Interviewer: The target is a DUF5615 domain-containing protein from Cytophagales.

Target sequence: MSALHFIVDTQLPPVLATYLRRKGFNATHTINYPSAQFLSDPEIRSIAIEENRIIITKDEDFSDYYWVKGTPPRVLQLTLGNIRNNDLVDLIESNLPQIVTLFEQGAGFVIFGRTELIAY

Starting minibinder: MNPHTKIFFLPKEYKGAIAIFERRGKDAILTIENSKGKEVVVLLKGDMSDEKIVEIAKRIYDEELKNQ

Structure prediction before any mutation:
Amino acid sequence: MSALHFIVDTQLPPVLATYLRRKGFNATHTINYPSAQFLSDPEIRSIAIEENRIIITKDEDFSDYYWVKGTPPRVLQLTLGNIRNNDLVDLIESNLPQIVTLFEQGAGFVIFGRTELIAY
Amino acid sequence: MNPHTKIFFLPKEYKGAIAIFERRGKDAILTIENSKGKEVVVLLKGDMSDEKIVEIAKRIYDEELKNQ
Repeated sequence: MSALHFIVDTQLPPVLATYLRRKGFNATHTINYPSAQFLSDPEIRSIAIEENRIIITKDEDFSDYYWVKGTPPRVLQLTLGNIRNNDLVDLIESNLPQIVTLFEQGAGFVIFGRTELIAY
Repeated sequence: MNPHTKIFFLPKEYKGAIAIFERRGKDAILTIENSKGKEVVVLLKGDMSDEKIVEIAKRIYDEELKNQ
């Protein structure tokens, strides 16, 4: 079982967190917290830091914070555009081993695009 | 900030092959892996453009991996 823990941002579907849990990861979605979809970006960062979770997001604000402050938290930023939930889960499934390896090798920030993964 | 790893998903005529570019200072390691897990590893310059990396990866696939 991987030591990587995740929190999925509000704008992404809860089914992504469900999928990650089925694969053996400790994954939550913002809907799993008392404030649910009303959690602010600073609150999501605080949760990620306290619970040692990688934030999965499509929002540039988390990535902008990373460029200024670094880790923690670590960030997986999706740059996939408009995507159906099933297609999103399929893309994650197809690339999950590479994503996990990048974070386990020490990446703080990973961009997941349609044609590439980029790790910083 | 410069990335330390890029993974390129080659076009579909390359049958799911990937190219893994890992910076090592001024140098880089490029690994091309076909869908069967067969690999070719080469040494490149660390400042190589994305387009050049993908071009090299396609050539190596065609020469060494597509029939493996």

Designer: Every structure and binding outcome here is a computed prediction, not a measurement.

Interviewer: What does Met1→Gln + Glu33→Arg do to the binder?

Designer: It is predicted to improve binding and becomes the template, the design we build on. In the binder's opening loop, Gln1 keeps methionine's contact with target Trp67 but loses Tyr120, while binder Lys6 gains target Ile118. Position 33, on the third strand, has no lasting contact either way. These shifts don't clearly explain the gain.

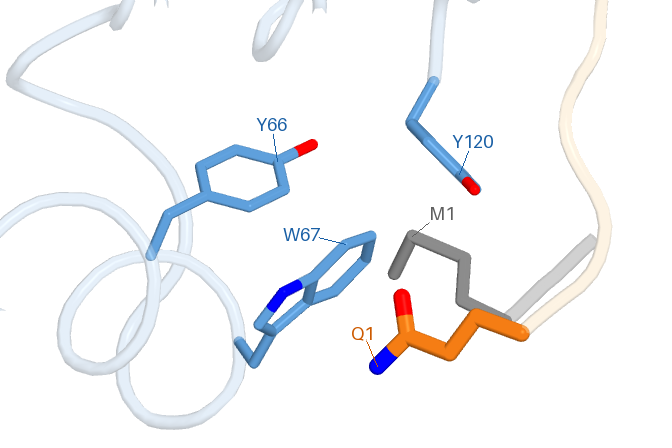
Met1→Gln beside target Tyr66, Trp67 and Tyr120, with the old side chain gray, the new one orange and target residues blue. Dashes in these pictures mark polar contacts in a single prediction; the text goes by what most predictions agree on, which may be fewer bonds.

Interviewer: And Asn2→Glu + His4→Arg?

Designer: The modelled interface improves, and both enter the template. Glu2 only grazes target Tyr120, as asparagine did. On the binder's first strand, Arg4 keeps histidine's backbone hydrogen bond to target Ala119 and its contact with Tyr120. With contacts unchanged, neither mutation can claim the credit.

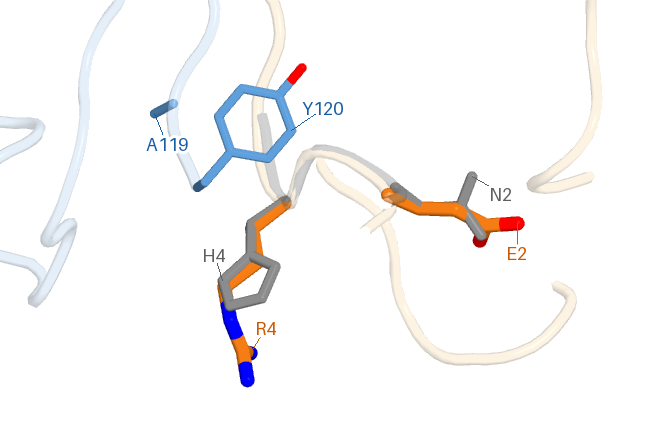
His4→Arg and Asn2→Glu near target Ala119 and Tyr120.

Interviewer: How about Thr5→Trp + Lys6→Ile + Ile7→Trp + Phe9→Asn?

Designer: The calculation disfavors it, so the template stays. Along the first strand, Trp5 adds contacts, including a hydrogen bond to target Gln105, while Ile6 and Trp7 keep their predecessors' partners. But Phe9 lay against target Asn95, Phe112 and Arg114 through Leu117, and Asn9 retains only the backbone bond to Thr115. Losing that broad aromatic contact may outweigh the additions.

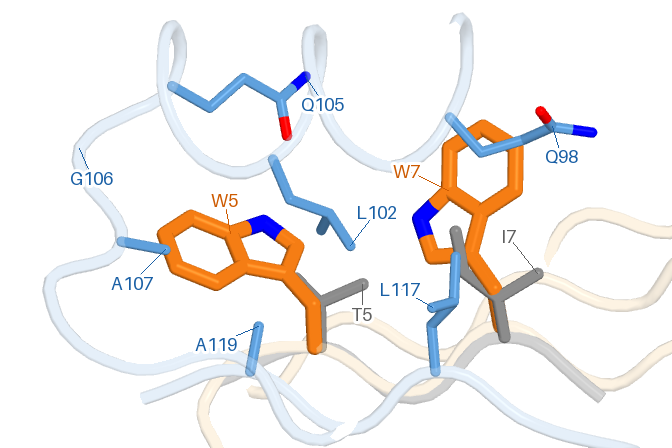
Thr5→Trp and Ile7→Trp among target Gln98, Leu102, Gln105, Leu117 and Ala119.

Interviewer: What about Thr5→Ala + Lys15→Gly + Arg23→Ile + Arg59→Glu?

Designer: This set is computed to be favorable and is carried forward. Ala5 gives up target Leu102 but keeps its backbone bond to Ala119, and the other three positions make no stable contact. Meanwhile, binder Arg4 gains a hydrogen bond to the backbone of target Gly106, and binder Ile18 meets target Gln98. The binder may be settling differently, though no single cause is isolated.

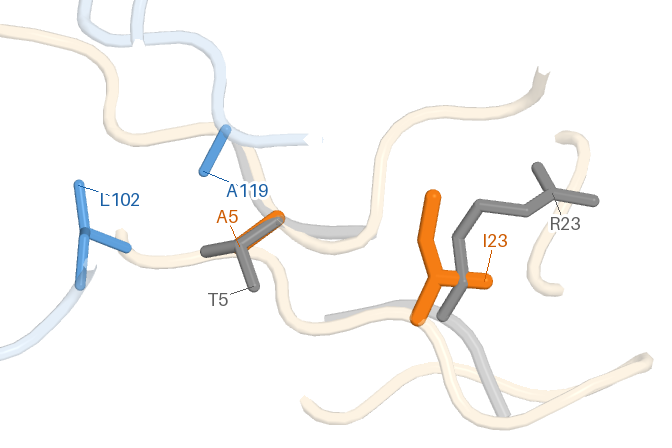
Thr5→Ala and Arg23→Ile, with target Leu102 and Ala119.

Interviewer: What happens with Gly46→Ala + Asp47→Ser?

Designer: Predicted binding is essentially unchanged, and neither is kept. Both sit in a binder loop that doesn't engage the target before or after.

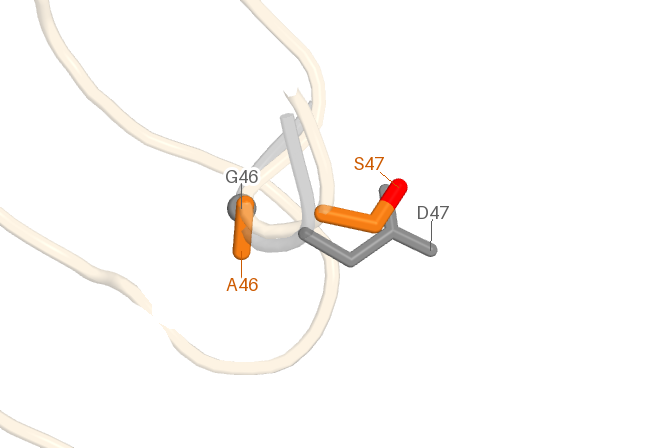
Gly46→Ala and Asp47→Ser, with no target residue close enough to draw.

Interviewer: And Ala5→Thr + Asp62→Leu?

Designer: The calculation is about indifferent, so the template stands. Thr5 regains target Leu102, while position 62, on the binder's helix, stays out of contact. That suggests the Leu102 contact is worth little from position 5, and that alanine alone didn't drive the earlier gain.

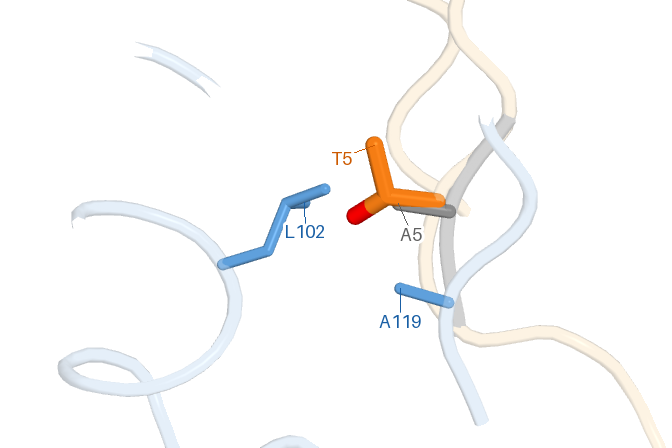
Ala5→Thr beside target Leu102 and Ala119.

Interviewer: What does Arg4→His + Phe9→Ser do?

Designer: It is predicted to impair binding and is dropped. In the template, Arg4 donates hydrogen bonds to the backbone of target Gln105 and Gly106, and the shorter histidine makes neither. Ser9 keeps only target Thr115 from phenylalanine's broad patch. Binder Phe8 gains target Glu116, but binder Asp50 also nears that like charge. Either mutation could account for the decline.

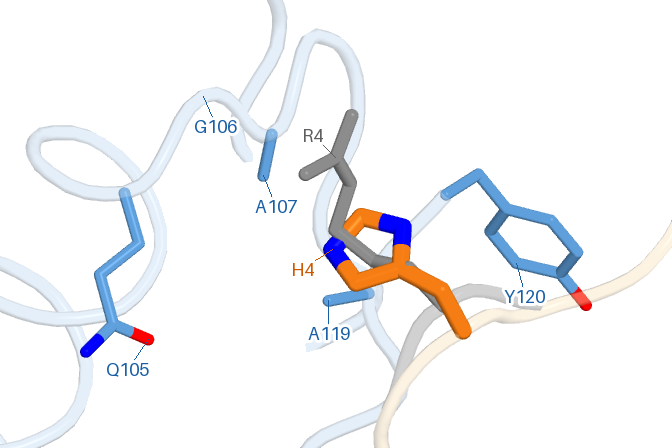
Arg4→His near target Gln105, Gly106, Ala107, Ala119 and Tyr120.

Interviewer: How does Glu22→Asp + Lys45→Ser + Gly46→Ala + Asp62→Leu fare?

Designer: It is favored by the calculation and becomes the template. On the second strand, Asp22 loses glutamate's faint contact with target Gln105, and the other three remain off the interface. Binder Asp50 ends up near target Glu116, a potentially repulsive pairing. The contacts don't explain this improvement.

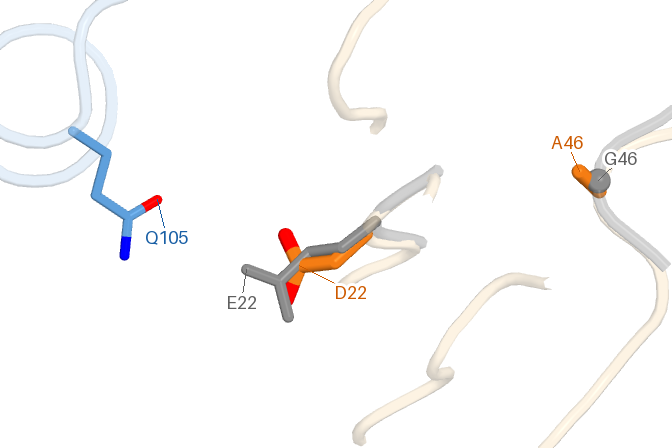
Glu22→Asp and Gly46→Ala, with target Gln105.

Interviewer: What about Glu2→Tyr + Arg4→Tyr?

Designer: The modelled interface deteriorates sharply, and we keep the template. Tyr2 still only brushes target Tyr120. Tyr4 hydrogen-bonds to the backbone of target Leu102 and Ala107 instead of Gln105 and Gly106. A rigid, neutral ring may suit this spot less than a flexible cation, which can complement the carbonyl oxygens where a helix ends.

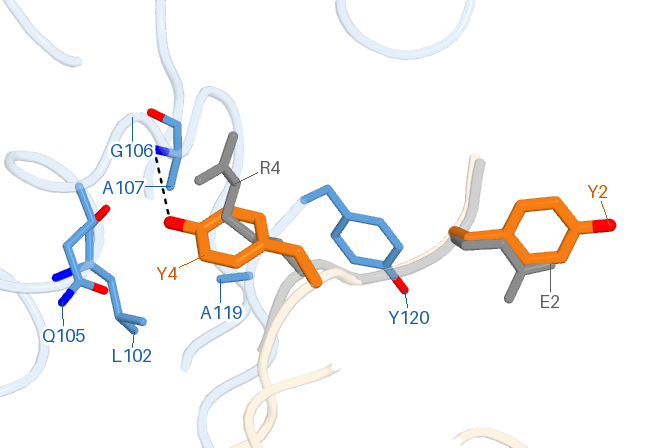
Arg4→Tyr and Glu2→Tyr near target Leu102, Gln105, Gly106, Ala107 and Tyr120.

Interviewer: And Glu2→Asp + Lys6→Asp + Ile7→Ser + Asp50→Glu?

Designer: That is computed to be highly unfavorable and is discarded. No reliable binding arrangement emerges, so I can only reason from the old contacts. Ile7 nestled against target Gln98, Leu102 and Leu117, a largely hydrophobic spot that serine would fill poorly. Asp6 also adds negative charge beside the target strand carrying Glu116, and Glu50 preserves the acid already near it.

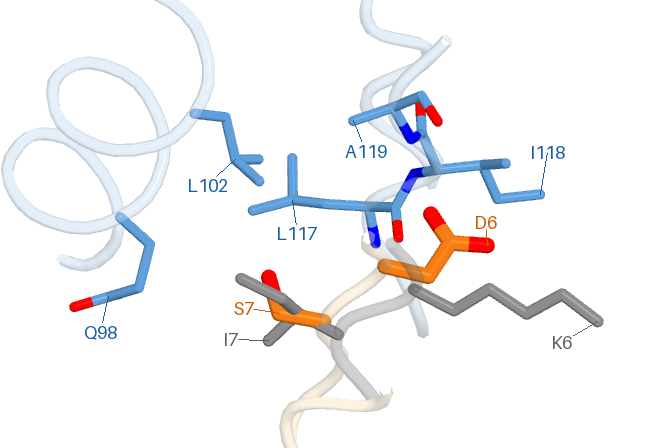
Ile7→Ser and Lys6→Asp, laid onto the earlier design's pose, near target Gln98, Leu102, Leu117 and Ile118.

Interviewer: What comes of Gln1→Met + Ala5→Met?

Designer: Binding is predicted to suffer, so neither stays. Met1 sits more closely against target Tyr66, Trp67 and Tyr120, Met5 reaches Leu102, and binder Lys6 gains Ile118. However, binder Arg4 stops resting against target Gly106, and binder Ile7 and Ile18 both lose Gln98. Extra bulk at position 5 may nudge its neighbors out of place.

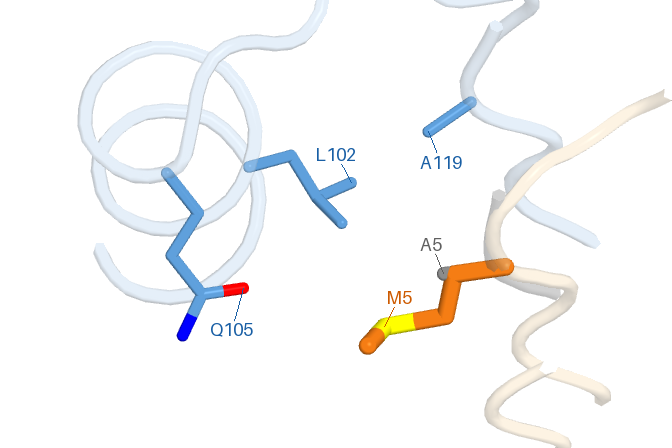
Ala5→Met beside target Leu102, Gln105 and Ala119.

Interviewer: How about Glu2→Asn + Ala5→Ile?

Designer: The pair is disfavored by the calculation and left behind. Asn2 skims target Tyr120 as before, Ile5 reaches Leu102, and binder Lys6 again gains Ile118. But binder Arg4 loses its hydrogen bond to target Gln105 and its snug fit against Gly106 and Ala107. Again, a larger residue at position 5 accompanies a disturbed arginine.

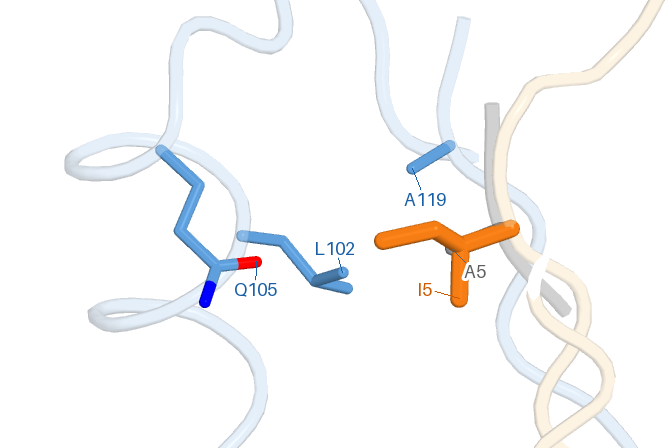
Ala5→Ile beside target Leu102, Gln105 and Ala119.

Interviewer: What does Arg4→Lys + Lys6→Met + Phe8→Met + Phe9→Tyr give?

Designer: It is predicted to impair binding severely, and the template holds. Lys4 keeps the bond to target Gly106 but not Gln105. Met6 meets target Ile118, while Met8 stays peripheral. Tyr9 hydrogen-bonds to target Asn95 but loses Phe112, Arg114 and Leu117, perhaps because its hydroxyl repositions the ring. Binder Ile18 also loses target Gln98. Even conservative swaps seem costly together.

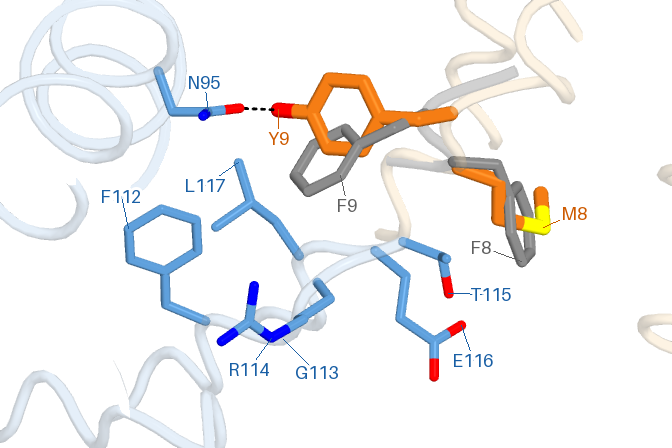
Phe9→Tyr and Phe8→Met near target Asn95, Phe112, Arg114, Thr115, Glu116 and Leu117.

Interviewer: And Arg4→Ala + Ile7→Leu?

Designer: The modelled interface deteriorates greatly, so both are dropped. Ala4 keeps only the backbone bond to target Ala119. Leu7 retains target Gln98 and Leu117 but misses Leu102, so branching may matter as well as hydrophobicity. Its effect can't be separated from the loss of arginine.

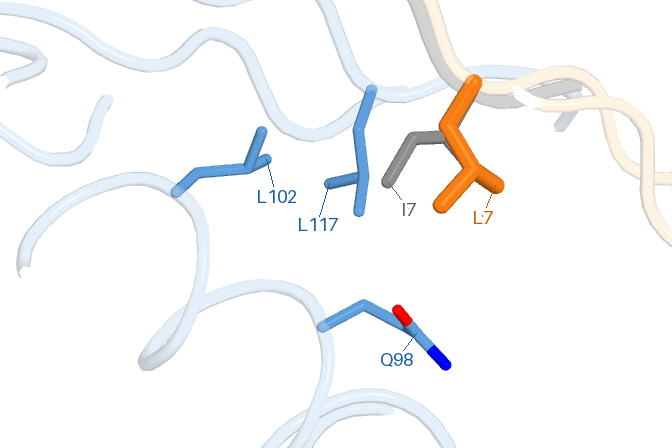
Ile7→Leu among target Gln98, Leu102 and Leu117.

Interviewer: What about Ile7→Arg + Arg33→Lys?

Designer: The calculation strongly disfavors it, leaving the template in place. Arg7 hydrogen-bonds to target Gln98 and still touches Leu102 and Leu117, while Lys33 loses only a glancing contact with Gln98. The likelier cost is placing a charge against two leucines.

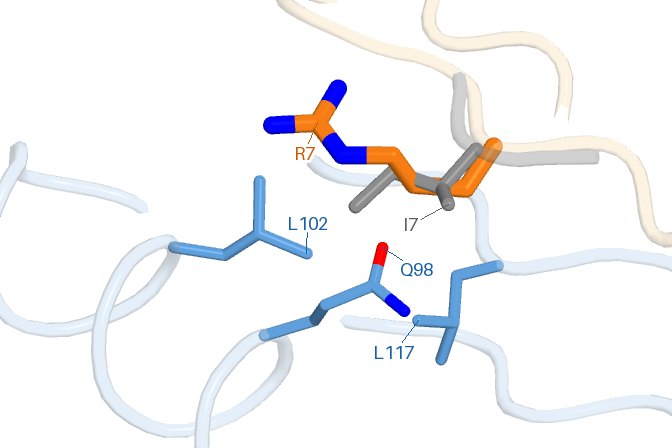
Ile7→Arg among target Gln98, Leu102 and Leu117.

Interviewer: How does Arg4→Gly + Lys6→Tyr + Phe8→Leu + Ile18→Val fare?

Designer: It is computed to be very unfavorable and isn't kept. The prediction finds no trustworthy placement, so the new contacts are unknown. Glycine removes Arg4's side chain and could loosen the strand, while valine shortens the residue touching target Gln98. Binder Lys6 and Phe8 had only light contacts.

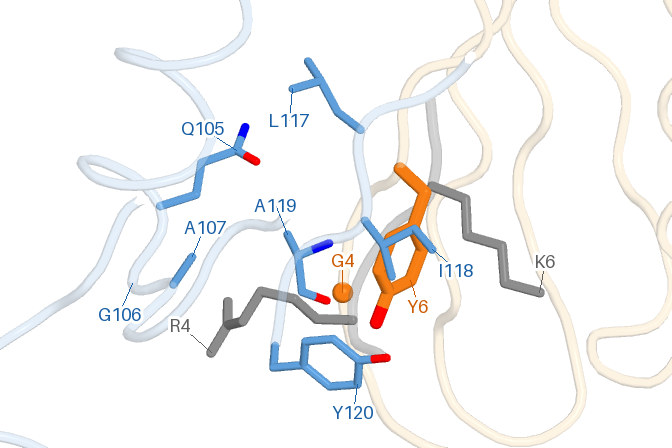
Arg4→Gly and Lys6→Tyr, laid onto the earlier design's pose, near target Gln105, Gly106, Ile118 and Tyr120.

Interviewer: Which design comes out best overall?

Designer: The template from the eighth round, which also carries the mutations from the first, second and fourth. Its interface is confidently modelled, and it is predicted to bind far better than the start.

Final sequence: QEPRAKIFFLPKEYGGAIAIFDIRGKDAILTIRNSKGKEVVVLLSADMSDEKIVEIAKEIYLEELKNQ

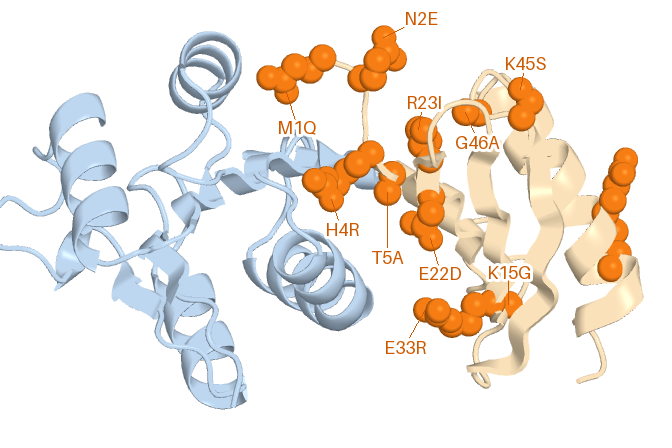
The final complex, with the target pale blue, the binder pale orange and side chains that differ from the start as orange spheres.

Interviewer: So what does this target want from a binder?

Designer: The predictions favor a strand pairing with the target's backbone at Thr115, Leu117 and Ala119. On the binder, they favor arginine at 4 to reach the backbone of target Gln105 and Gly106, a small alanine or threonine at 5, isoleucine at 7 against target Leu102 and Leu117, and phenylalanine at 9 against the patch around target Phe112. Binder Pro3 adds contact with target Ile118 and Tyr120, and binder Ile18 with target Gln98.

They disfavor designs with bulk at 5, polar or charged residues at 7, or replacements for Arg4 or Phe9, although these mutations always came with others. An added hydrogen bond is no guarantee of better predicted binding when it costs a close hydrophobic fit.